Designing a minibinder against a Roseibium DUF6455 domain-containing protein

Target sequence: MGWIDRMNERAALMGRMLETIDAMDPEQQGHSLARGLRTASGNCMNCKNAEACARWLDEHPEGTGMAPEICLNRTLFASWKKN

Starting binder, 94 residues: STEEKAKEAFREFSRELLAEIRRLIEEVQKSDISEEIREKMIKALEKLQKDAENAFEGAKGNPKKGRRILILVFALVEILIRAFKAFDDDDDDD

In silico complex, binder last:
């Protein structure tokens, strides 16, 4: 019952994270973006810090350069950034 | 330029995503999972399909907005694939 809601929440958090840290950059190759999104989606579904993630995103409405240290995708998303 | 490469990659990504959604709909429709789960998955996939089609159209005129939507749709499709595999798996220890 709640698994669809969990899925939507985790996908939304992932999308918000990518937007907030500006990690949707074209420097991520088309094939590497797709593979990376598979990995990132899995990490977000397994993440135990969804509430902290949502709070951190709410605290950074203007964006920032890096995902928080609690983010399982911090290193992966950093590799998608220009710098 | 990097923006032009991103547009090309995103068009290829968008087309592949739509094909994957269509294929997954067929797989879910043929599956032995419960009718309740199947109906929910099909409804979610059909909505994602429409969102992907709209974002693909929008990406032609506004690549950044279209890209945001398609990335979200892709993440949801990948999560649905994981859920589908979990419901379809033979689970002896749940």
């Amino acid at each position: 019952m709640g698994w669809i809601d969990r899925m939507n929440e985790r996908a939304a958090l992932m999308g918000r994270m990518l937007e907030t840290i500006d990690a949707m950059d074209p420097e991520q190759q088309g094939h590497s973006l797709a593979r990376g999104l598979r990995t990132a989606s899995g990490n977000c579904m397994n993440c135990k810090n969804a509430e902290a993630c949502a709070r951190w995103l709410d605290e950074h409405p203007e964006g920032t350069g890096m995902a928080p240290e609690i983010c399982l995708n911090r290193t992966l998303f950093a590799s998608w950034k220009k710098n | 330029s990097t923006e032009e490469k991103a547009k090309e990659a995103f068009r290829e990504f968008s087309r592949e995503l739509l094909a994957e959604i269509r294929r997954l709909i067929e797989e879910v429709q043929k599956s032995d999972i419960s009718e309740e789960i199947r109906e929910k998955m099909i409804k979610a996939l059909e909505k994602l399909q429409k969102d992907a089609e709209n974002a693909f159209e929008g990406a032609k005129g506004n690549p950044k907005k279209g890209r945001r939507i398609l990335i979200l749709v892709f993440a949801l499709v990948e999560i649905l694939i994981r859920a589908f595999k979990a419901f379809d798996d033979d689970d002896d220890d749940d």

The site on the target comprises a helical stretch from W3 to E19, a loop from M24 to Q29, and another helical stretch from G30 to M45. All substitutions are in the binder, and each variant is built on and compared with the current lead, initially the starting design. Every structure and outcome here is a prediction, with no measured affinity behind it.

1. How does K40M + F74I + R82Y compare with the starting design? Result: the combination is expected to hurt. It removes positive charges from helices 2 and 3 and shrinks an aromatic side chain in helix 3. Neither design settles into a reliable position on the target, so contacts cannot explain the difference.

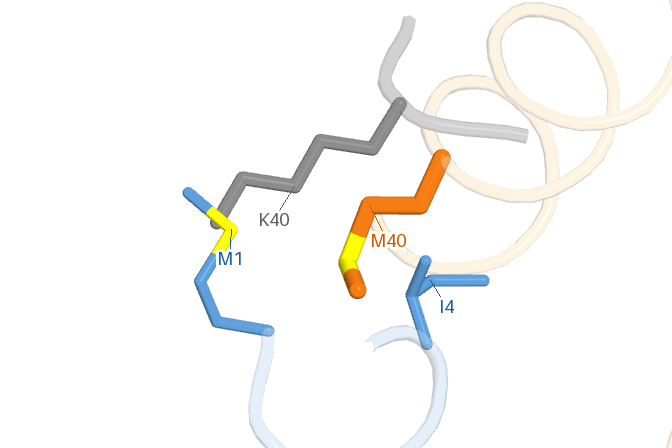
K40M near target M1 and I4, with the old side chain gray, the new one orange and target residues blue, as in all close-ups. Here and below, any dashes link polar atoms that lie close in one sampled model; the text counts only contacts that most of the models share.

2. What about A9D + L72A + I79D? Result: these substitutions are expected to hurt. Two acids replace nonpolar residues in helices 1 and 3, and a leucine in helix 3 is cut short. Losing hydrophobic surface may be the cost, but the binder's placement remains too uncertain to tell.

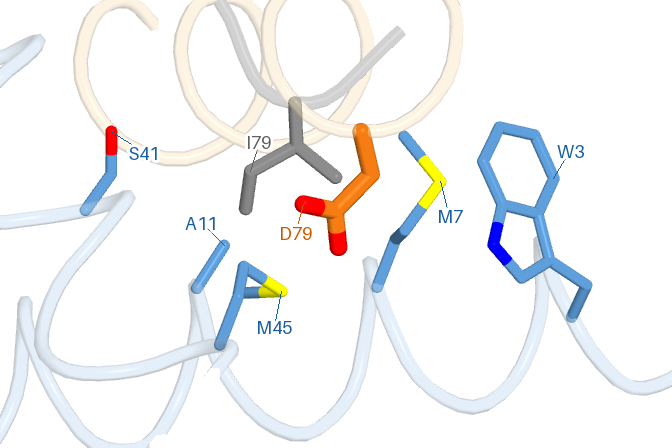
I79D with target W3, M7, A11, S41 and M45.

3. What does A83I do on its own? Result: it is expected to help greatly, and becomes the current lead. The model now places the binder with confidence, with I83 in helix 3 resting against target W3, M7 and M45. The larger, branched side chain probably fills space among these hydrophobic residues that alanine's methyl group cannot reach.

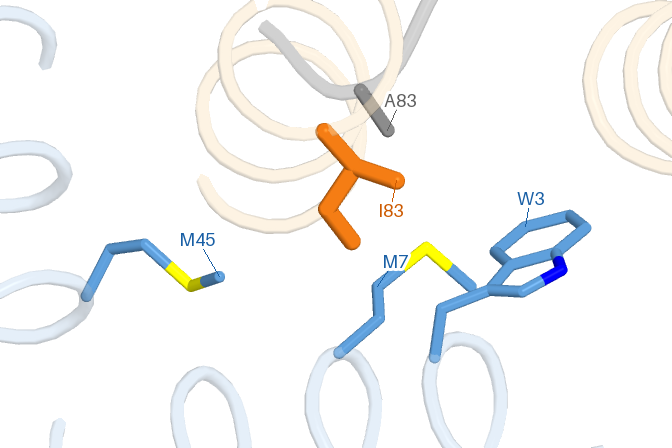
A83I with target W3, M7 and M45.

4. What follows from R82Q, next door in helix 3? Result: a large loss is predicted. Arginine hydrogen-bonds to the backbone of target R38 and lies against target G42 and M45. Glutamine keeps the hydrogen bond but loses the packing, and binder E16 loses touch with target A34. This suggests that the hydrogen bond is not enough, and that covering the nearby surface matters.

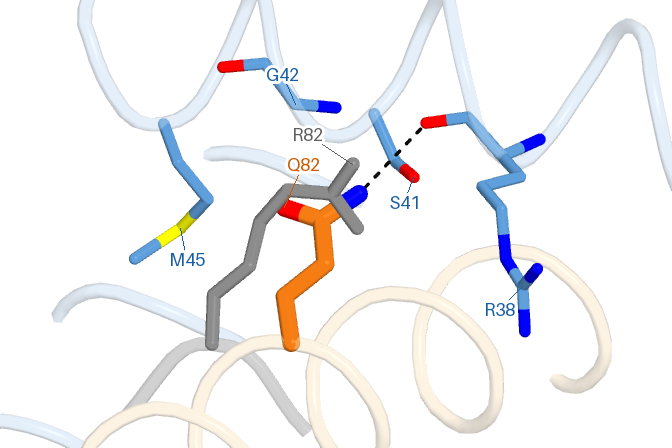
R82Q with target R38, S41, G42 and M45.

5. How does R68K fare? Result: it is expected to help, and is carried forward. Both side chains at this helix 3 position form a salt bridge with target E19 and touch target M24, but lysine also packs against E19. Binder R67 gains a hydrogen bond to the target's M24 backbone and a salt bridge with its E27, while binder A9 and E16 lose some contacts. The slimmer lysine may let this end of the helix sit better against the loop.

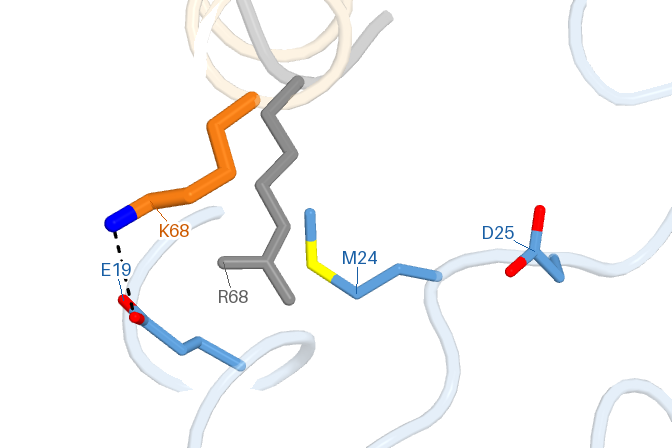
R68K with target E19, M24 and D25.

6. What is the effect of F10E + F74M + L80F? Result: together they are expected to hurt badly, and the binder no longer has a well-defined position. In the current lead, F10 in helix 1 makes no consistent target contact. In helix 3, F74 covers target A34, L37 and R38, and L80 meets target W3 and M7. Reshaping two packed side chains is a plausible cause, though no substitution is isolated.

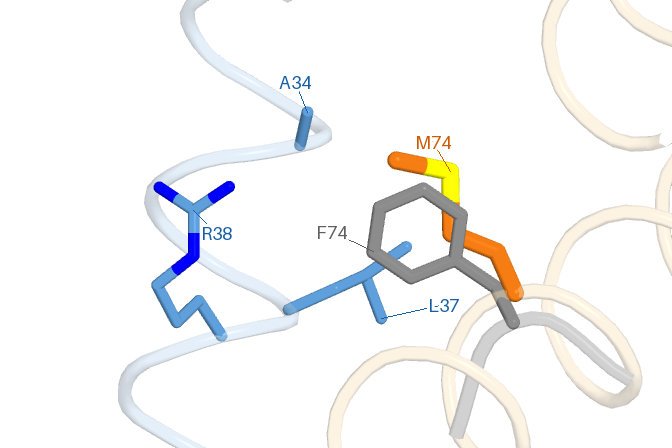
F74M with target A34, L37 and R38.

7. Where does A9S + R67L + R82L leave the design? Result: it is expected to hurt. S9 in helix 1 gains packing against target Q29. R67 hydrogen-bonds to the target's M24 backbone and pairs with its D25 and E27, whereas leucine only grazes D25 and Q29. L82 trades arginine's hydrogen bond and contact with target G42 for packing on target M45. Removing a positive charge beside an acidic loop may contribute to the loss.

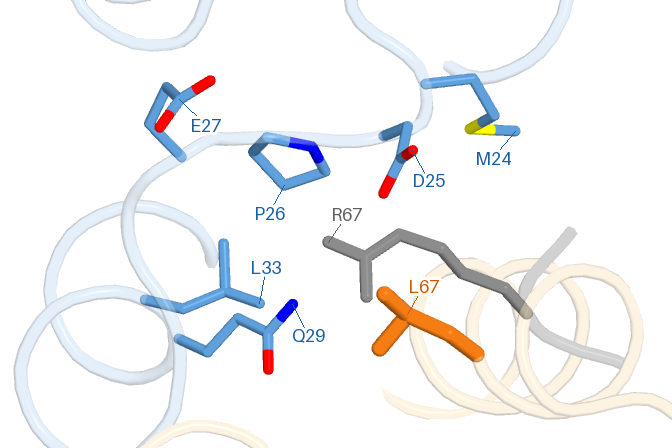
R67L with target M24, D25, P26, E27, Q29 and L33.

8. What happens with E16W + M41Y + I79W? Result: the predicted loss is large, and the binder's placement becomes unreliable. In the current lead, E16 forms a salt bridge with target R38, binder M41 in helix 2 touches target W3, and I79 sits among target M7, R10, A11 and M45. Three bulky rings may crowd the interface, particularly at the well-surrounded position 79.

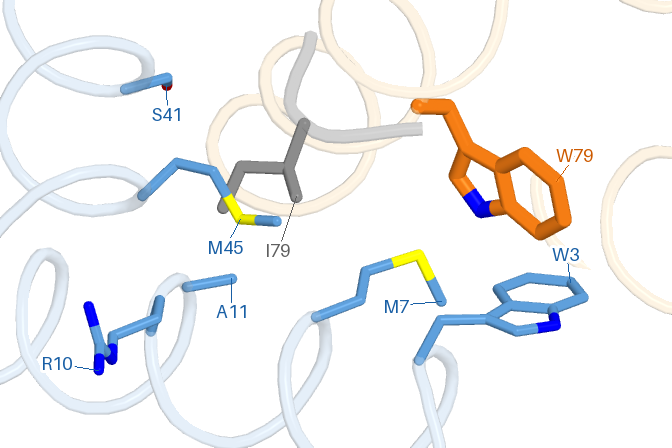
I79W, overlaid on the earlier design's pose, with target W3, M7, R10, A11, S41 and M45.

9. And with I37H + I79E? Result: this pair is expected to hurt severely, leaving no dependable binding arrangement. I37 in helix 2 only brushes target W3, while I79 is central to the interface. Burying an acid between target M7 and M45 is likely to be costly despite the nearby target R10, although the histidine could also disturb the binder's fold.

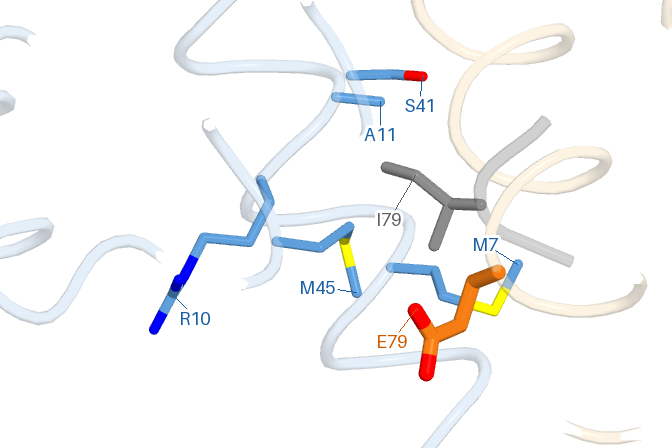
I79E with target M7, R10, A11, S41 and M45.

10. What does K5R + A44I + I79M bring? Result: it is expected to help, and all three substitutions enter the current lead. Position 5 in helix 1 has no consistent target contact with either side chain. I44 in helix 2 reaches target W3, I4 and M7, where alanine made no lasting contact. M79 keeps all of isoleucine's partners and adds target S41, and binder I83 gains contact with target M7. Fuller hydrophobic packing is the likely reason, but the credit cannot be divided.

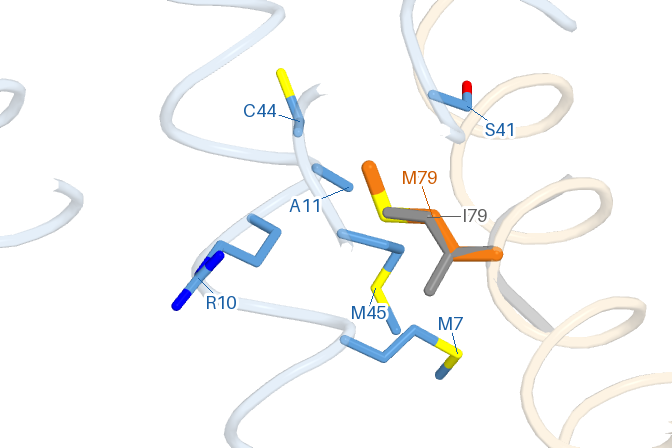
I79M with target M7, R10, A11, S41, C44 and M45.

11. How does L76K + R82L compare? Result: it is expected to make little difference, so the current lead stays. K76 in helix 3 keeps contact with target A11 but loses M7. L82 again gives up the hydrogen bond and packs on target M45. Binder A9 and F13 gain contacts around target Q29 and G30, while R67 loses some with the loop. Unless gains mask losses, leucine's packing seems to stand in for arginine in a way that glutamine does not.

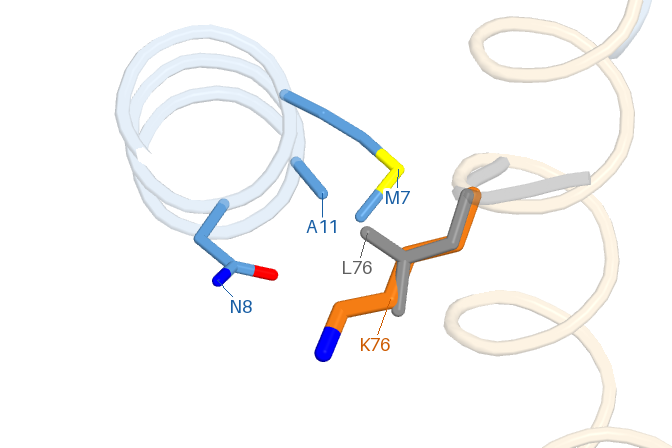
L76K with target M7, N8 and A11.

12. What comes of L76I + L80E + F87L, all in helix 3? Result: the set is expected to hurt considerably. I76 keeps target A11 but loses M7, and L87 touches target W3 as phenylalanine does. E80 gives up leucine's packing on target W3 and M7 and only skims N8. Binder K40 and R67 also lose contacts. Since variant 11 tolerates the same lost contact at position 76, the acid at 80 is the main suspect.

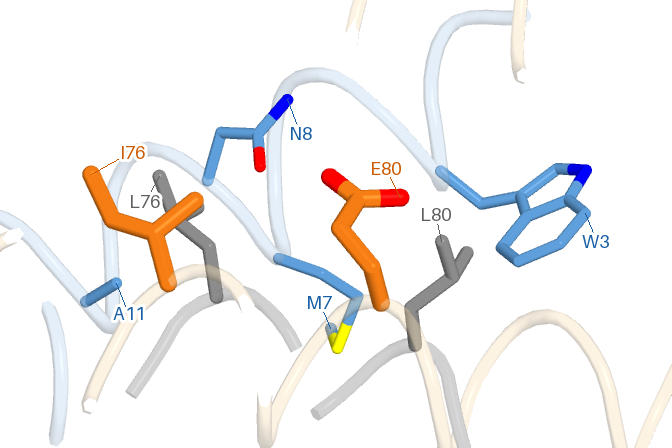
L76I and L80E with target W3, M7, N8 and A11.

13. How does helix 1 respond to T2P + E16I? Result: the pair is expected to help, and becomes the current lead. P2 makes a faint contact with target E27, where threonine had no steady partner. I16 exchanges a salt bridge with target R38 for packing on target H31 and A34. Binder R5 now pairs with target E27 and A6 meets target P26, while R67 loses its salt bridges and I44 its contact with target M7. Helix 1 may be seated better, through either substitution or both.

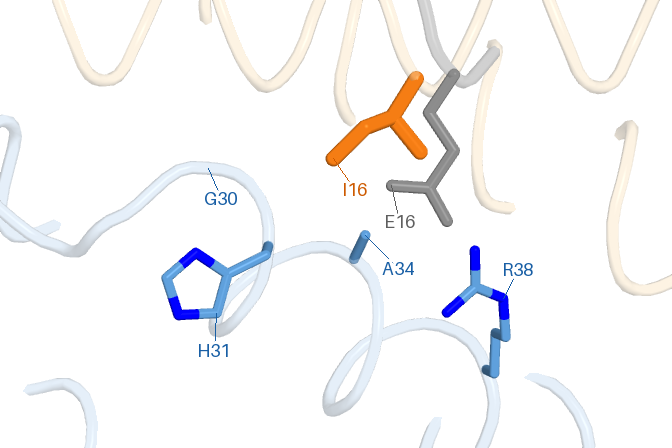
E16I with target G30, H31, A34 and R38.

14. What does E78V do in helix 3? Result: this substitution is expected to hurt. Glutamate both packs against target R38 and forms a salt bridge with it. Valine keeps the packing and adds target S41, but cannot pair with the charge. Binder R5 and A6 also lose their hold on the loop, though K40, I44 and R67 gain contacts. Target R38 appears to favor an acidic partner here.

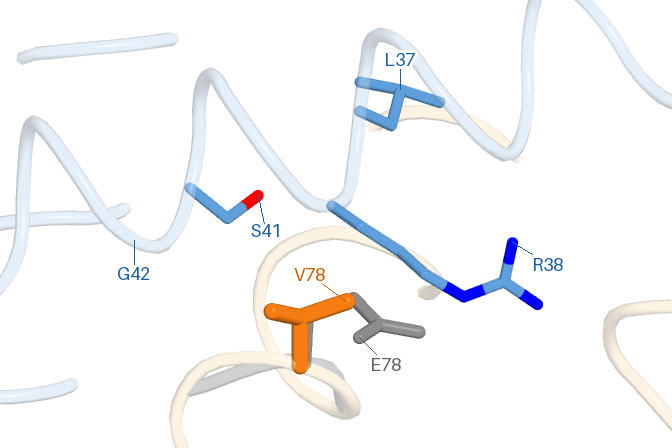
E78V with target L37, R38, S41 and G42.

15. What about K64L, also in helix 3? Result: essentially no change is predicted, and the current lead is kept. Neither lysine nor leucine touches the target consistently, so the added hydrophobic surface seems to have nothing to bury itself against.

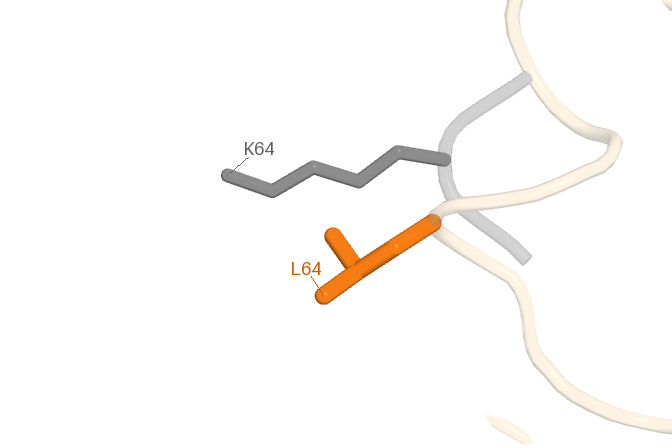
K64L, with no target residue near enough to be drawn.

16. What is the effect of F10Q? Result: it is expected neither to help nor to hurt, and is not adopted. Neither side chain has a steady partner on the target. Elsewhere, binder I71 gains contact with target M24 and binder A9 loses target Q29. This tolerance hints that positions 74 and 80 matter more in variant 6, although glutamate at 10 is never tested alone.

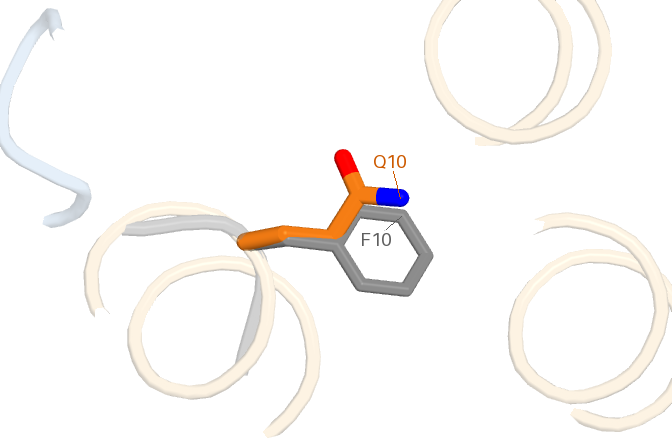
F10Q, with no target residue within drawing range.

17. How does K64L + R67M + E78V fare? Result: it is expected to hurt a great deal. L64 now touches target D25, and V78 again lacks the salt bridge with target R38. R67 hydrogen-bonds to the backbone of target M24 and D25 and packs on M24 and P26, while methionine merely grazes target L33. Binder R5 and A6 lose their loop contacts too. Since K64L alone is neutral and E78V alone costs less, R67M probably adds to the damage.

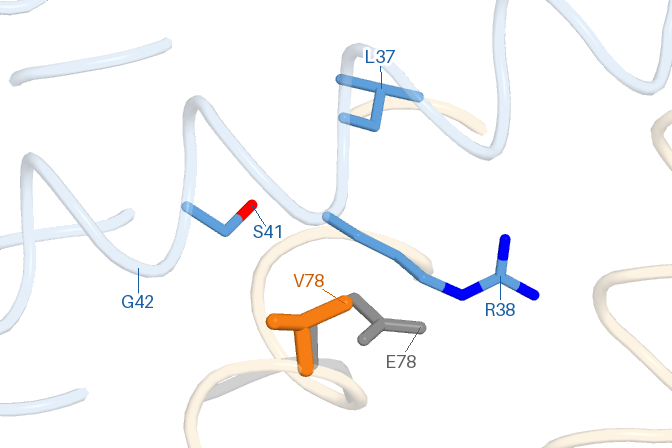
E78V with target L37, R38, S41 and G42.

18. What follows from P2G + K68Y + F74Y? Result: a large setback is predicted. G2 loses proline's light touch on target E27. Y68 still packs on target M24, but replaces the salt bridge to target E19 with a neutral hydrogen bond. Y74 keeps target A34 and L37 but loses R38, and binder R5 and A6 again let go of the loop. A more flexible helix start, the lost charge pair and the added hydroxyl at 74 could each contribute.

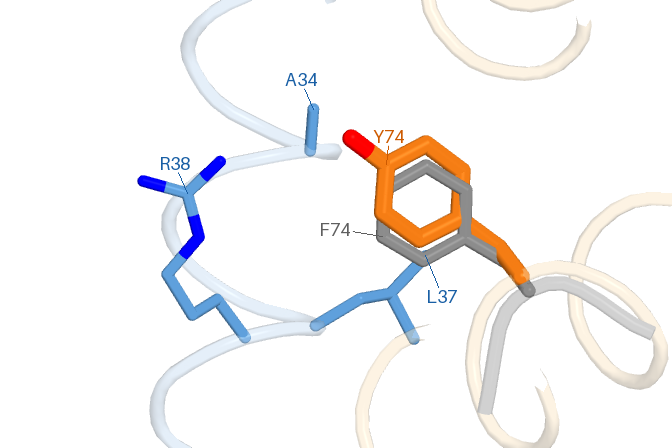
F74Y with target A34, L37 and R38.

19. What does R67H + I71D + L76T do along helix 3? Result: these substitutions are expected to hurt substantially. H67 still touches target M24 but loses arginine's hydrogen bonds to the loop. I71 packs on target L33 and L37, whereas aspartate contacts M24 instead. T76 barely reaches target M7, N8 and A11, and binder R5 and A6 lose their loop contacts. Shorter or more polar side chains probably leave hydrophobic surface poorly covered, though their shares are unknown.

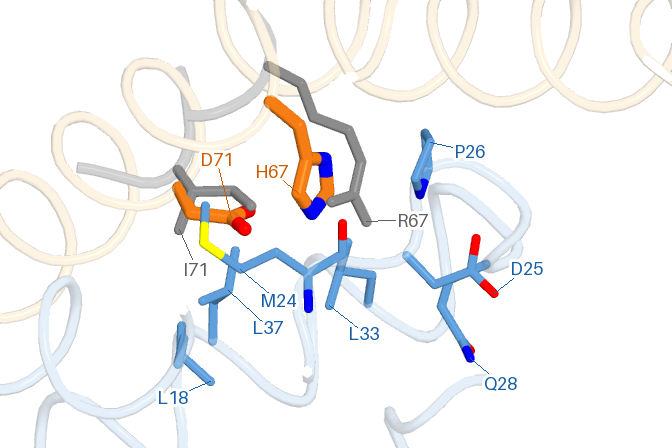
R67H and I71D with target L18, M24, D25, P26, Q28, L33 and L37.

The best design overall is variant 13, carrying T2P + K5R + E16I + A44I + R68K + I79M + A83I. It has a confidently modelled interface and is predicted to bind far better than the starting design.

Final sequence: SPEERAKEAFREFSRILLAEIRRLIEEVQKSDISEEIREKMIKILEKLQKDAENAFEGAKGNPKKGRKILILVFALVEMLIRIFKAFDDDDDDD

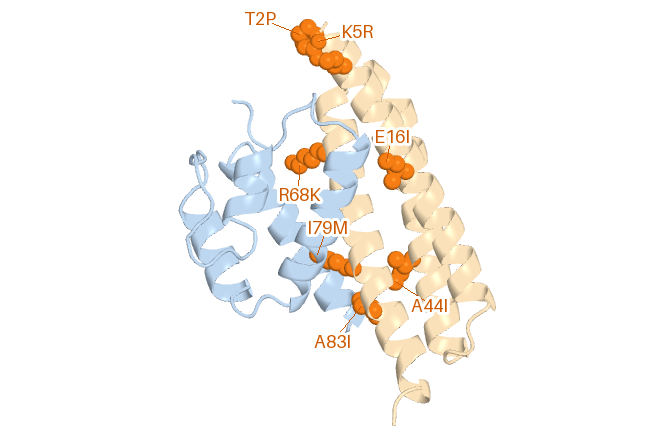
The whole final complex, with the target pale blue, the binder pale orange and side chains that differ from the start as orange spheres.

The predictions favor, above all, hydrophobic side chains that fit the patch around target W3, M7 and M45. Isoleucine at binder position 83 has the clearest support, joined by M79, L80 and I44. Binder F13, I16, I71 and F74 cover a second, largely nonpolar surface around target L33, A34 and L37.

Around this packing, the models favor an acid at binder 78 for target R38, lysine at 68 for target E19, and arginine at 67 for the backbone of the target's loop, with R5 reaching target E27. Position 82 seems to need a side chain that packs near target G42 or M45, as arginine and leucine do. Positions 10 and 64 tolerate the single substitutions tried.

The predictions argue against glutamine at 82 and valine at 78. On weaker evidence from combined substitutions, they also disfavor acids at 71, 79 and 80, bulky rings at 79 and 80, and replacing F74 or R67.